User: The target is a helix-turn-helix domain-containing protein from Elizabethkingia anophelis, possibly just one domain of it.

Target sequence: MIQIYTEIFGVTEKEITSEKRTRLLSDVRKIISYRLRQEGLTLKEIGYVINRHHSAVINAIKQYKDLVNDPEFKTKIEQVNLEIKKRSTHCRQLTTKLITLKNQ

Starting 68-residue minibinder: SNRELRDLEAELRELVKEGPDAAMKPPLRVFLEELKEYLAIVKRETGDEEKIEIIEEMIEIVEDALAS

Folding the sequences together gives this model.
Amino acid sequence: MIQIYTEIFGVTEKEITSEKRTRLLSDVRKIISYRLRQEGLTLKEIGYVINRHHSAVINAIKQYKDLVNDPEFKTKIEQVNLEIKKRSTHCRQLTTKLITLKNQ
Amino acid sequence: SNRELRDLEAELRELVKEGPDAAMKPPLRVFLEELKEYLAIVKRETGDEEKIEIIEEMIEIVEDALAS
Repeated sequence: MIQIYTEIFGVTEKEITSEKRTRLLSDVRKIISYRLRQEGLTLKEIGYVINRHHSAVINAIKQYKDLVNDPEFKTKIEQVNLEIKKRSTHCRQLTTKLITLKNQ
Repeated sequence: SNRELRDLEAELRELVKEGPDAAMKPPLRVFLEELKEYLAIVKRETGDEEKIEIIEEMIEIVEDALAS
């Protein structure tokens, strides 16, 4: 569920779920919280993912919204969007290959 | 060929092995519908048991990924 973020940012799932509070980890937790909320997870479900109380999740989502125009934070959001686009493109390429095989 | 279909299955397994993020799910649903269409064609036109097995395996992989 959070493997995309560990790959992009060079952090571990253990670090994301730990009490460690670097700027990078805090920003990653904000991005995770916002995006999982948009995907329909409850605040408690998100709290389980990042090992945080749901009140911290609420605050992380608010901070995400406050930071969307911050250049450093926006760069991190753009990295996530790019990786998601790559994975979606790969899935569409599988569909194209299947259609080609079907039509043989 | 059945080898090409096996190669596609291997690619699918690699793509979803870590669980799909939500953004992958709409294109995976499109892939699933194409798999179901192809399965119906193979069953109706040839009955190729090996192709049927491979396609059914891929359907299961995608359905499990979508449920995760």

Where does it sit?

Model: Its first two helices lie mainly along the target helix running from Arg87 to Lys102, with further contacts at target Gln3 and Glu39. Every structure here is computed rather than measured, as is every gain, loss or tie in binding. Mutations are always in the binder, and each trial is compared with the parent sequence, the best design so far.

User: Explain briefly how Ala22→Asn changes binding.

Model: It leaves predicted binding about as is. Ala22, in helix 2, rests against target Glu39. Asn keeps that contact and hydrogen-bonds to the Glu39 backbone, perhaps gaining little because water can supply a similar bond. The parent stays.

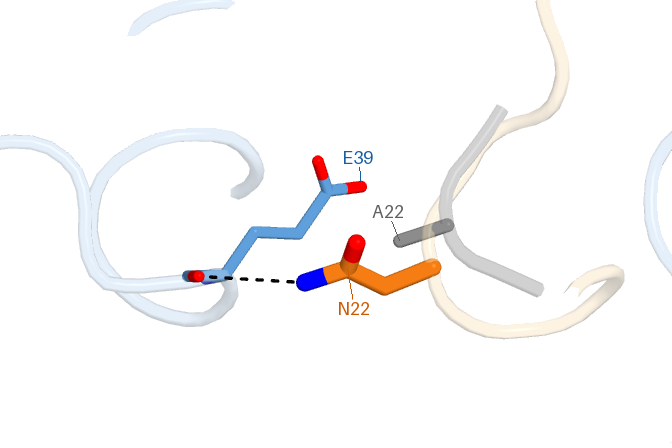
Ala22→Asn beside Glu39, with the old side chain gray, the new one orange and target residues blue. The close-ups each come from a single predicted structure, whose polar contacts are dashed; the description keeps to bonds found in a majority of the models.

User: Does Val30→Leu improve binding?

Model: No, it's predicted to be roughly neutral, so Val stays. Val30, in helix 2, only grazes target Thr95, and Leu finds no lasting contact.

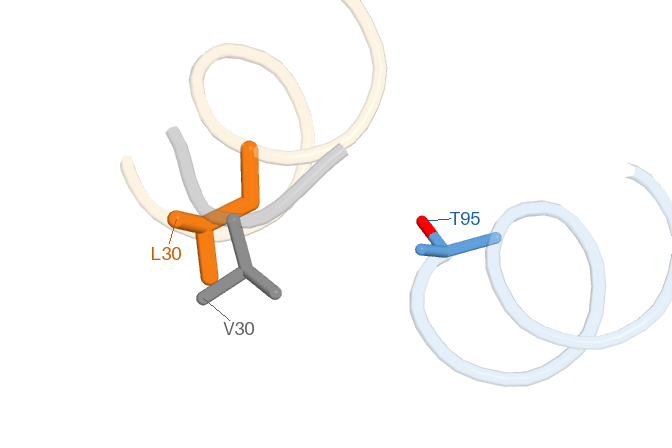
Val30→Leu near target Thr95.

User: How does Ala22→Leu compare with the parent sequence?

Model: It matches the parent closely in predicted affinity and isn't kept. The longer side chain reaches beyond target Glu39 to Leu36 and Leu41. That is a sensible hydrophobic pairing, and the contacts don't explain why it brings no gain.

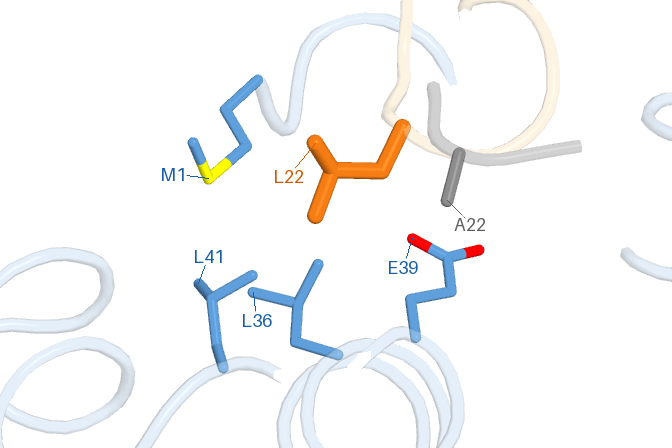
Ala22→Leu with target Leu36, Glu39 and Leu41.

User: What does Pro27→Arg/Leu35→Glu do to binding?

Model: It erodes predicted binding severely and is dropped. In the parent's helix 2, Pro27 sits against target Ser88 and Cys91, and Leu35 against Leu98. The variant cannot be placed reliably, so its contacts are unknown. Burying charge in these snug spots is a plausible cause, though either mutation could be responsible.

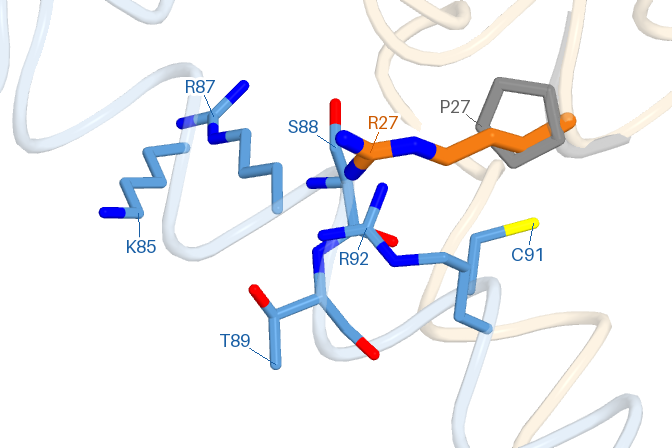
Pro27→Arg, overlaid on the parent's pose, near target Ser88, Cys91 and Arg92.

User: Does Met24→Gln/Phe31→His help?

Model: No, the prediction is about even, and the parent stands. In helix 2, Gln24 lies against target Arg87 as Met did. His31 keeps Phe's contacts with target Leu94, Thr95 and Leu98 and hydrogen-bonds to Thr95, which may offset the cost of a more polar ring.

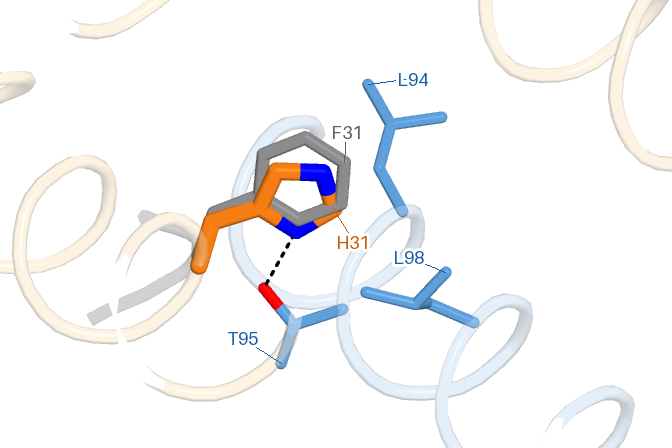
Phe31→His with target Leu94, Thr95 and Leu98.

User: How does Leu15→Phe/Met24→Val compare?

Model: It outperforms the parent in predicted affinity and becomes the new parent sequence. Leu15, in helix 1, touches target His90, Cys91 and Leu94, and Phe extends that to Arg87. Val24 retains Met's contact with Arg87, while binder Leu12 slips away from Leu94. The broad ring may cover this surface better, but the two mutations aren't tested separately.

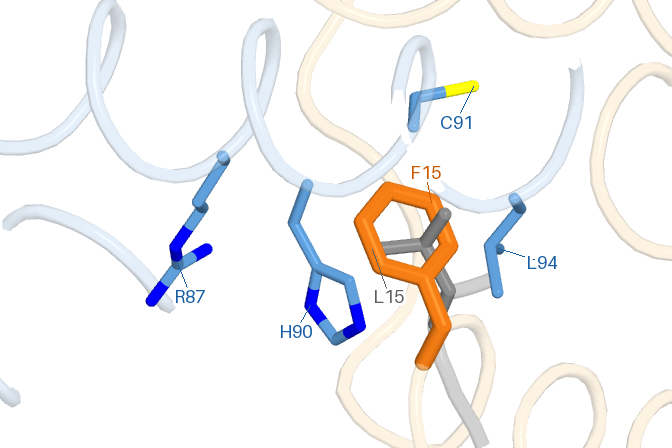
Leu15→Phe with target Arg87, His90, Cys91 and Leu94.

User: How does Glu4→Asp/Leu12→Arg/Glu18→Ala change binding?

Model: Predicted binding falls sharply, so it is discarded. All three lie in helix 1. In the parent, Glu4 touches target Leu101, Leu12 brushes Leu94, and Glu18 forms a salt bridge with Arg87 while sitting near the like-charged Glu7. Losing that bridge or putting Arg in a hydrophobic position could hurt, but no dependable pose emerges to show which.

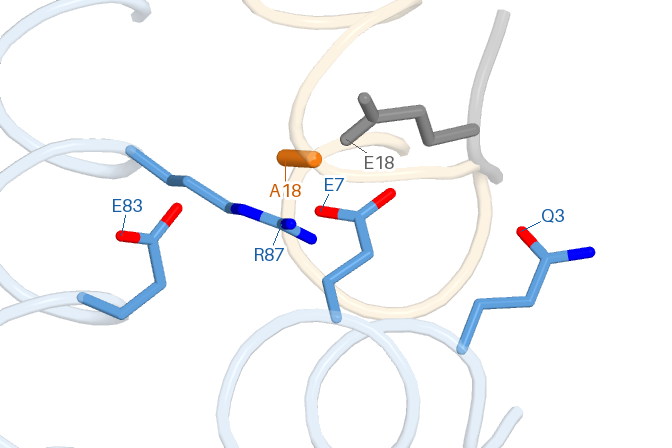
Glu18→Ala, overlaid on the parent's pose, near target Gln3, Glu7, Glu83 and Arg87.

User: Does Pro27→Leu/Tyr38→Phe improve binding?

Model: Yes, according to the prediction, and both carry forward. Leu27 keeps Pro's contacts with target Ser88 and Cys91 and adds Arg92. Phe38, further along helix 2, adds target Leu101 to Tyr's Leu98 and Lys102. Either may contribute through fuller nonpolar packing, since even Arg and Lys offer hydrocarbon stems.

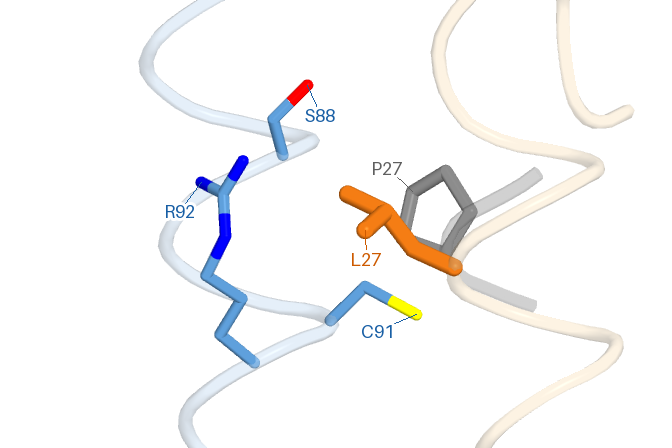
Pro27→Leu with target Ser88, Cys91 and Arg92.

User: How does Leu27→Met/Phe38→His measure up?

Model: It falls short in predicted affinity, so the parent remains. Met27 holds target Cys91 and Arg92 but loses Ser88. His38 has the same neighbors as Phe, though its polar ring probably suits target Leu98 and Leu101 less well. Binder Glu37 also stops packing against Lys102.

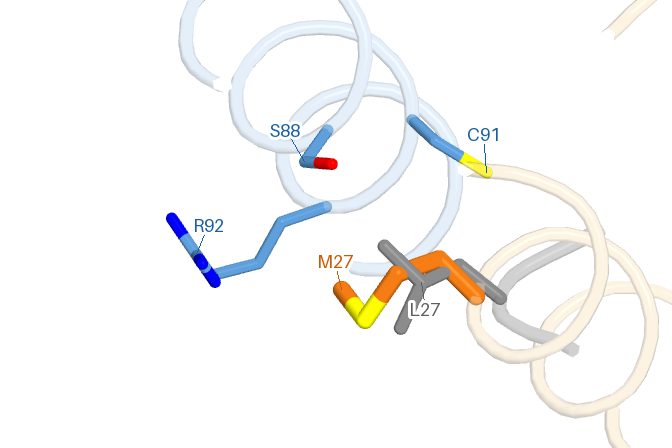
Leu27→Met with target Ser88, Cys91 and Arg92.

User: What is the effect of Glu11→Arg/Val24→Glu?

Model: It weakens predicted binding and isn't adopted. Glu11, in helix 1, hydrogen-bonds to target His90, forms a salt bridge with Lys97 and touches Leu94. Arg retains only the Leu94 contact and brings positive charge near Lys97. New salt bridges from binder Glu24 to Arg87 and binder Glu4 to Lys97 apparently don't compensate.

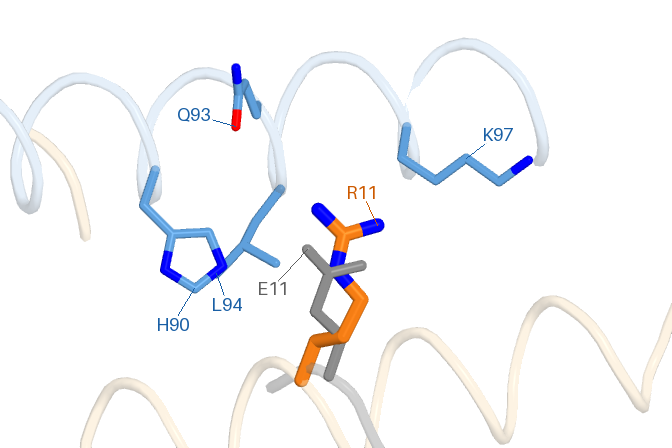
Glu11→Arg with target His90, Leu94 and Lys97.

User: Does Asp64→Asn strengthen binding?

Model: No, it's computed to be roughly neutral, and Asp stays. Position 64 is in helix 3, where neither side chain makes a sustained target contact.

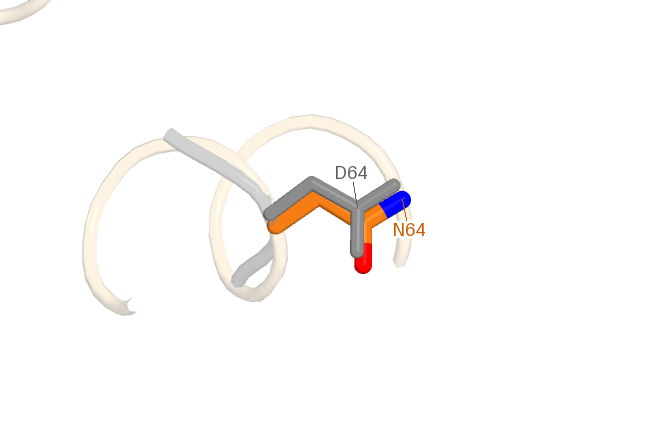
Asp64→Asn, with no target residue close enough to draw.

User: How does Asp21→Pro/Ala22→Leu/Phe31→Met compare?

Model: It beats the parent in predicted affinity and takes its place. In the loop before helix 2, Asp21 skims target Ile4 and Ile84, whereas Pro settles against Ile4 and Arg87. Leu22 again reaches target Leu36 and Leu41 besides Glu39. Met31 keeps Leu94 but gives up Thr95 and Leu98. Pro may help by stiffening the loop, though only Leu22 has been tried alone, with a neutral result in the starting design.

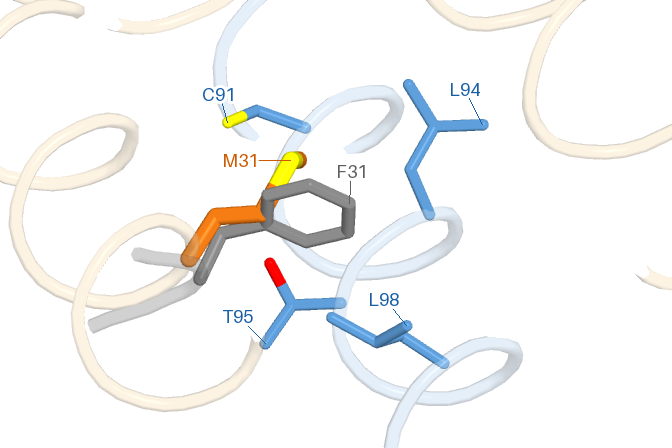
Phe31→Met with target Cys91, Leu94, Thr95 and Leu98.

User: How does Val24→Met/Leu27→Pro/Phe38→Tyr affect binding?

Model: It causes a large predicted loss, and these returns to starting residues are dropped. Met24 stays on target Arg87 but trades Cys91 for Ser88. Pro27 loses Ser88 and Arg92, keeping only Cys91, and binder Pro21 leaves Arg87. Tyr38 touches the same residues as Phe. Thinner packing around Cys91 may matter, as may the added hydroxyl near target leucines.

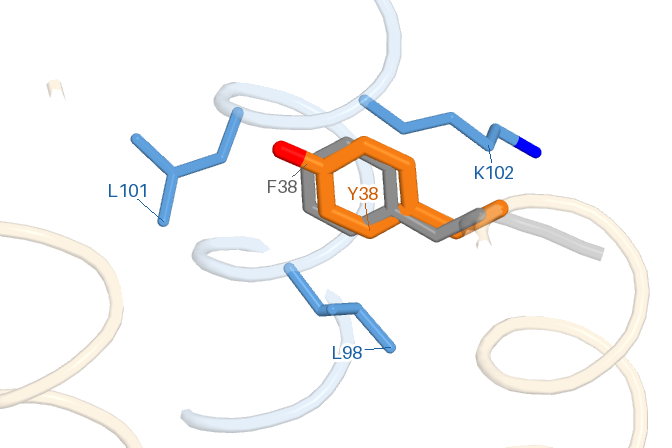
Phe38→Tyr with target Leu98, Leu101 and Lys102.

User: Does Leu5→Lys/Glu11→Ser improve binding?

Model: No, it's about level in the prediction, so the parent holds. In helix 1, Lys5 largely loses Leu's contact with target Leu101. Ser11 gives up the bonds to His90 and Lys97 and hardly reaches Leu94. Binder Leu8 picks up Leu101 and binder Glu34 picks up Leu98, perhaps compensating. Glu11's bonds therefore look dispensable here.

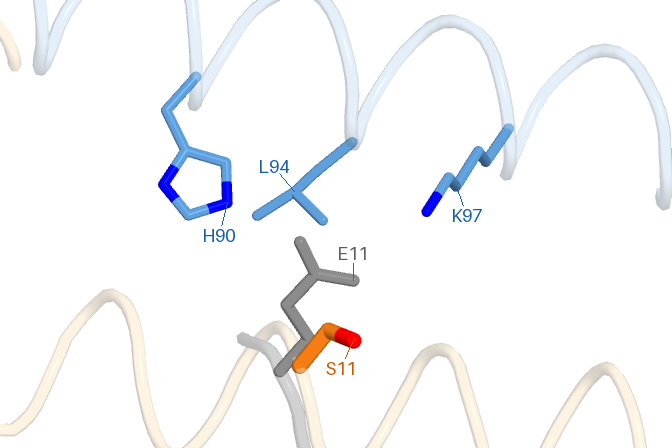
Glu11→Ser with target His90, Leu94 and Lys97.

User: Where does Ala23→Leu/Leu27→Phe/Phe38→Leu stand against the parent sequence?

Model: Far below it in predicted affinity, so it isn't kept. Early in helix 2, Leu23 rests on target Ile84, which Ala only brushes. Phe27 keeps Leu's partners, but binder Val24 loses Cys91, possibly through crowding. Leu38 retains Lys102 while losing Leu98 and Leu101. That lost hydrophobic cover is a likely contributor, though it isn't isolated.

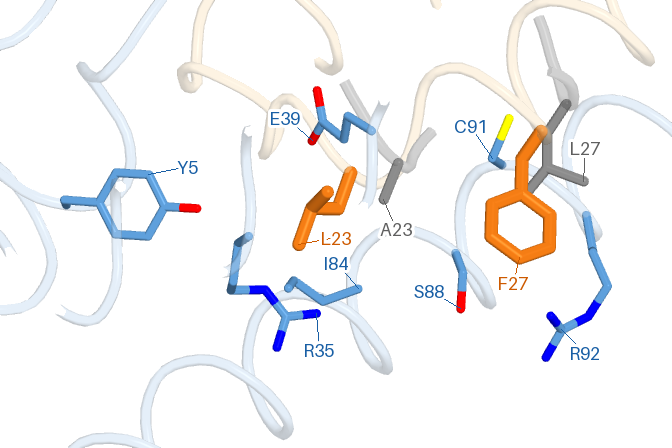
Leu27→Phe and Ala23→Leu with target Glu39, Ile84, Ser88, Cys91 and Arg92.

User: What does Glu18→Arg/Leu27→Pro/Ile41→Gln do?

Model: It lowers predicted binding, leaving the parent in place. Arg18 replaces an unfavorable approach to target Glu7 with salt bridges to Glu7 and Glu83, though it sits near the positive Arg87. Pro27 loses target Arg92. In helix 2, Gln41 exchanges Ile's packing on Lys102 for a hydrogen bond to that residue's backbone. Binder Val24 also loses Cys91, so reduced packing may outweigh the new charge pairs.

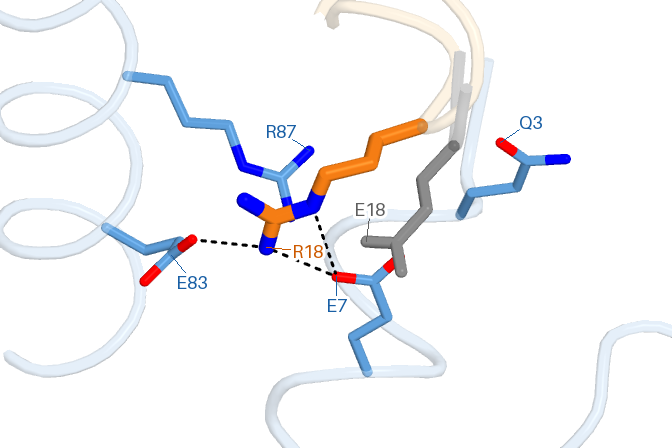
Glu18→Arg with target Gln3, Glu7, Glu83 and Arg87.

User: Does Glu18→Arg alone improve binding?

Model: Yes, predicted binding rises, and it is kept. Arg18 again bridges to target Glu7 and Glu83, and also packs against Arg87 and makes backbone hydrogen bonds with Gln3 and Arg87. These gains seem to outweigh repulsion from Arg87 and binder Pro21's lost contact there. The previous trial's decline thus probably comes from Leu27→Pro, Ile41→Gln or both.

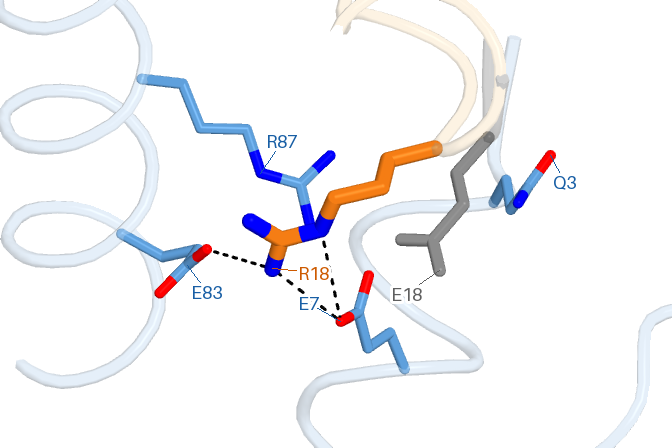
Glu18→Arg on its own, with target Gln3, Glu7, Glu83 and Arg87.

User: Which design is best overall?

Model: That one, carrying Leu15→Phe/Glu18→Arg/Asp21→Pro/Ala22→Leu/Met24→Val/Pro27→Leu/Phe31→Met/Tyr38→Phe. Its interface is modelled with confidence, and its predicted binding is far better than the starting design's.

Its sequence: SNRELRDLEAELREFVKRGPPLAVKPLLRVMLEELKEFLAIVKRETGDEEKIEIIEEMIEIVEDALAS

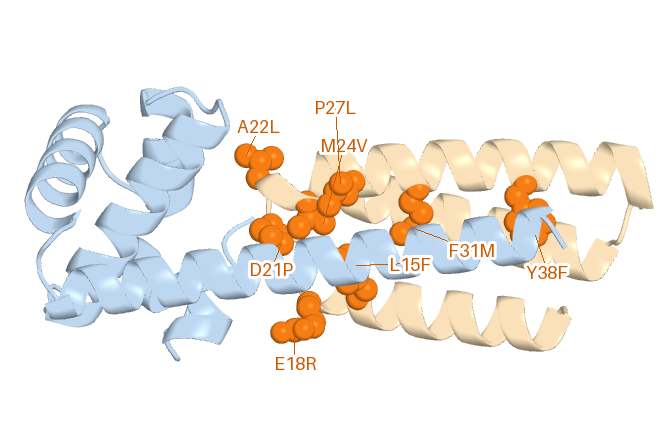
The whole final complex, with the target pale blue, the binder pale orange and side chains that differ from the start as orange spheres.

User: What does this target want from a binder?

Model: The predictions favor nonpolar cover along target Cys91, Leu94, Leu98 and Leu101, supplied by binder Leu8, Phe15, Leu27, Leu28, Met31, Leu35 and Phe38. Phe at 15, Leu at 27 and Phe at 38 are preferred, along with Val at 24 and Pro at 21 near target Ile4, although each arrives with other mutations.

At the edges, the clearest single gain is Arg at binder position 18, facing target Glu7 and Glu83. Binder Glu34 and Glu37 pair with target Lys102, and Glu11 with Lys97. Binder positions 22, 30 and 64 tolerate the changes tried, and 31 appears to accept Phe, His or Met.

The predictions disfavor combinations that put charge at binder positions 12, 27 or 35, place Arg at 11, or replace Leu27 or Phe38, particularly with something that covers less of the target's hydrophobic surface.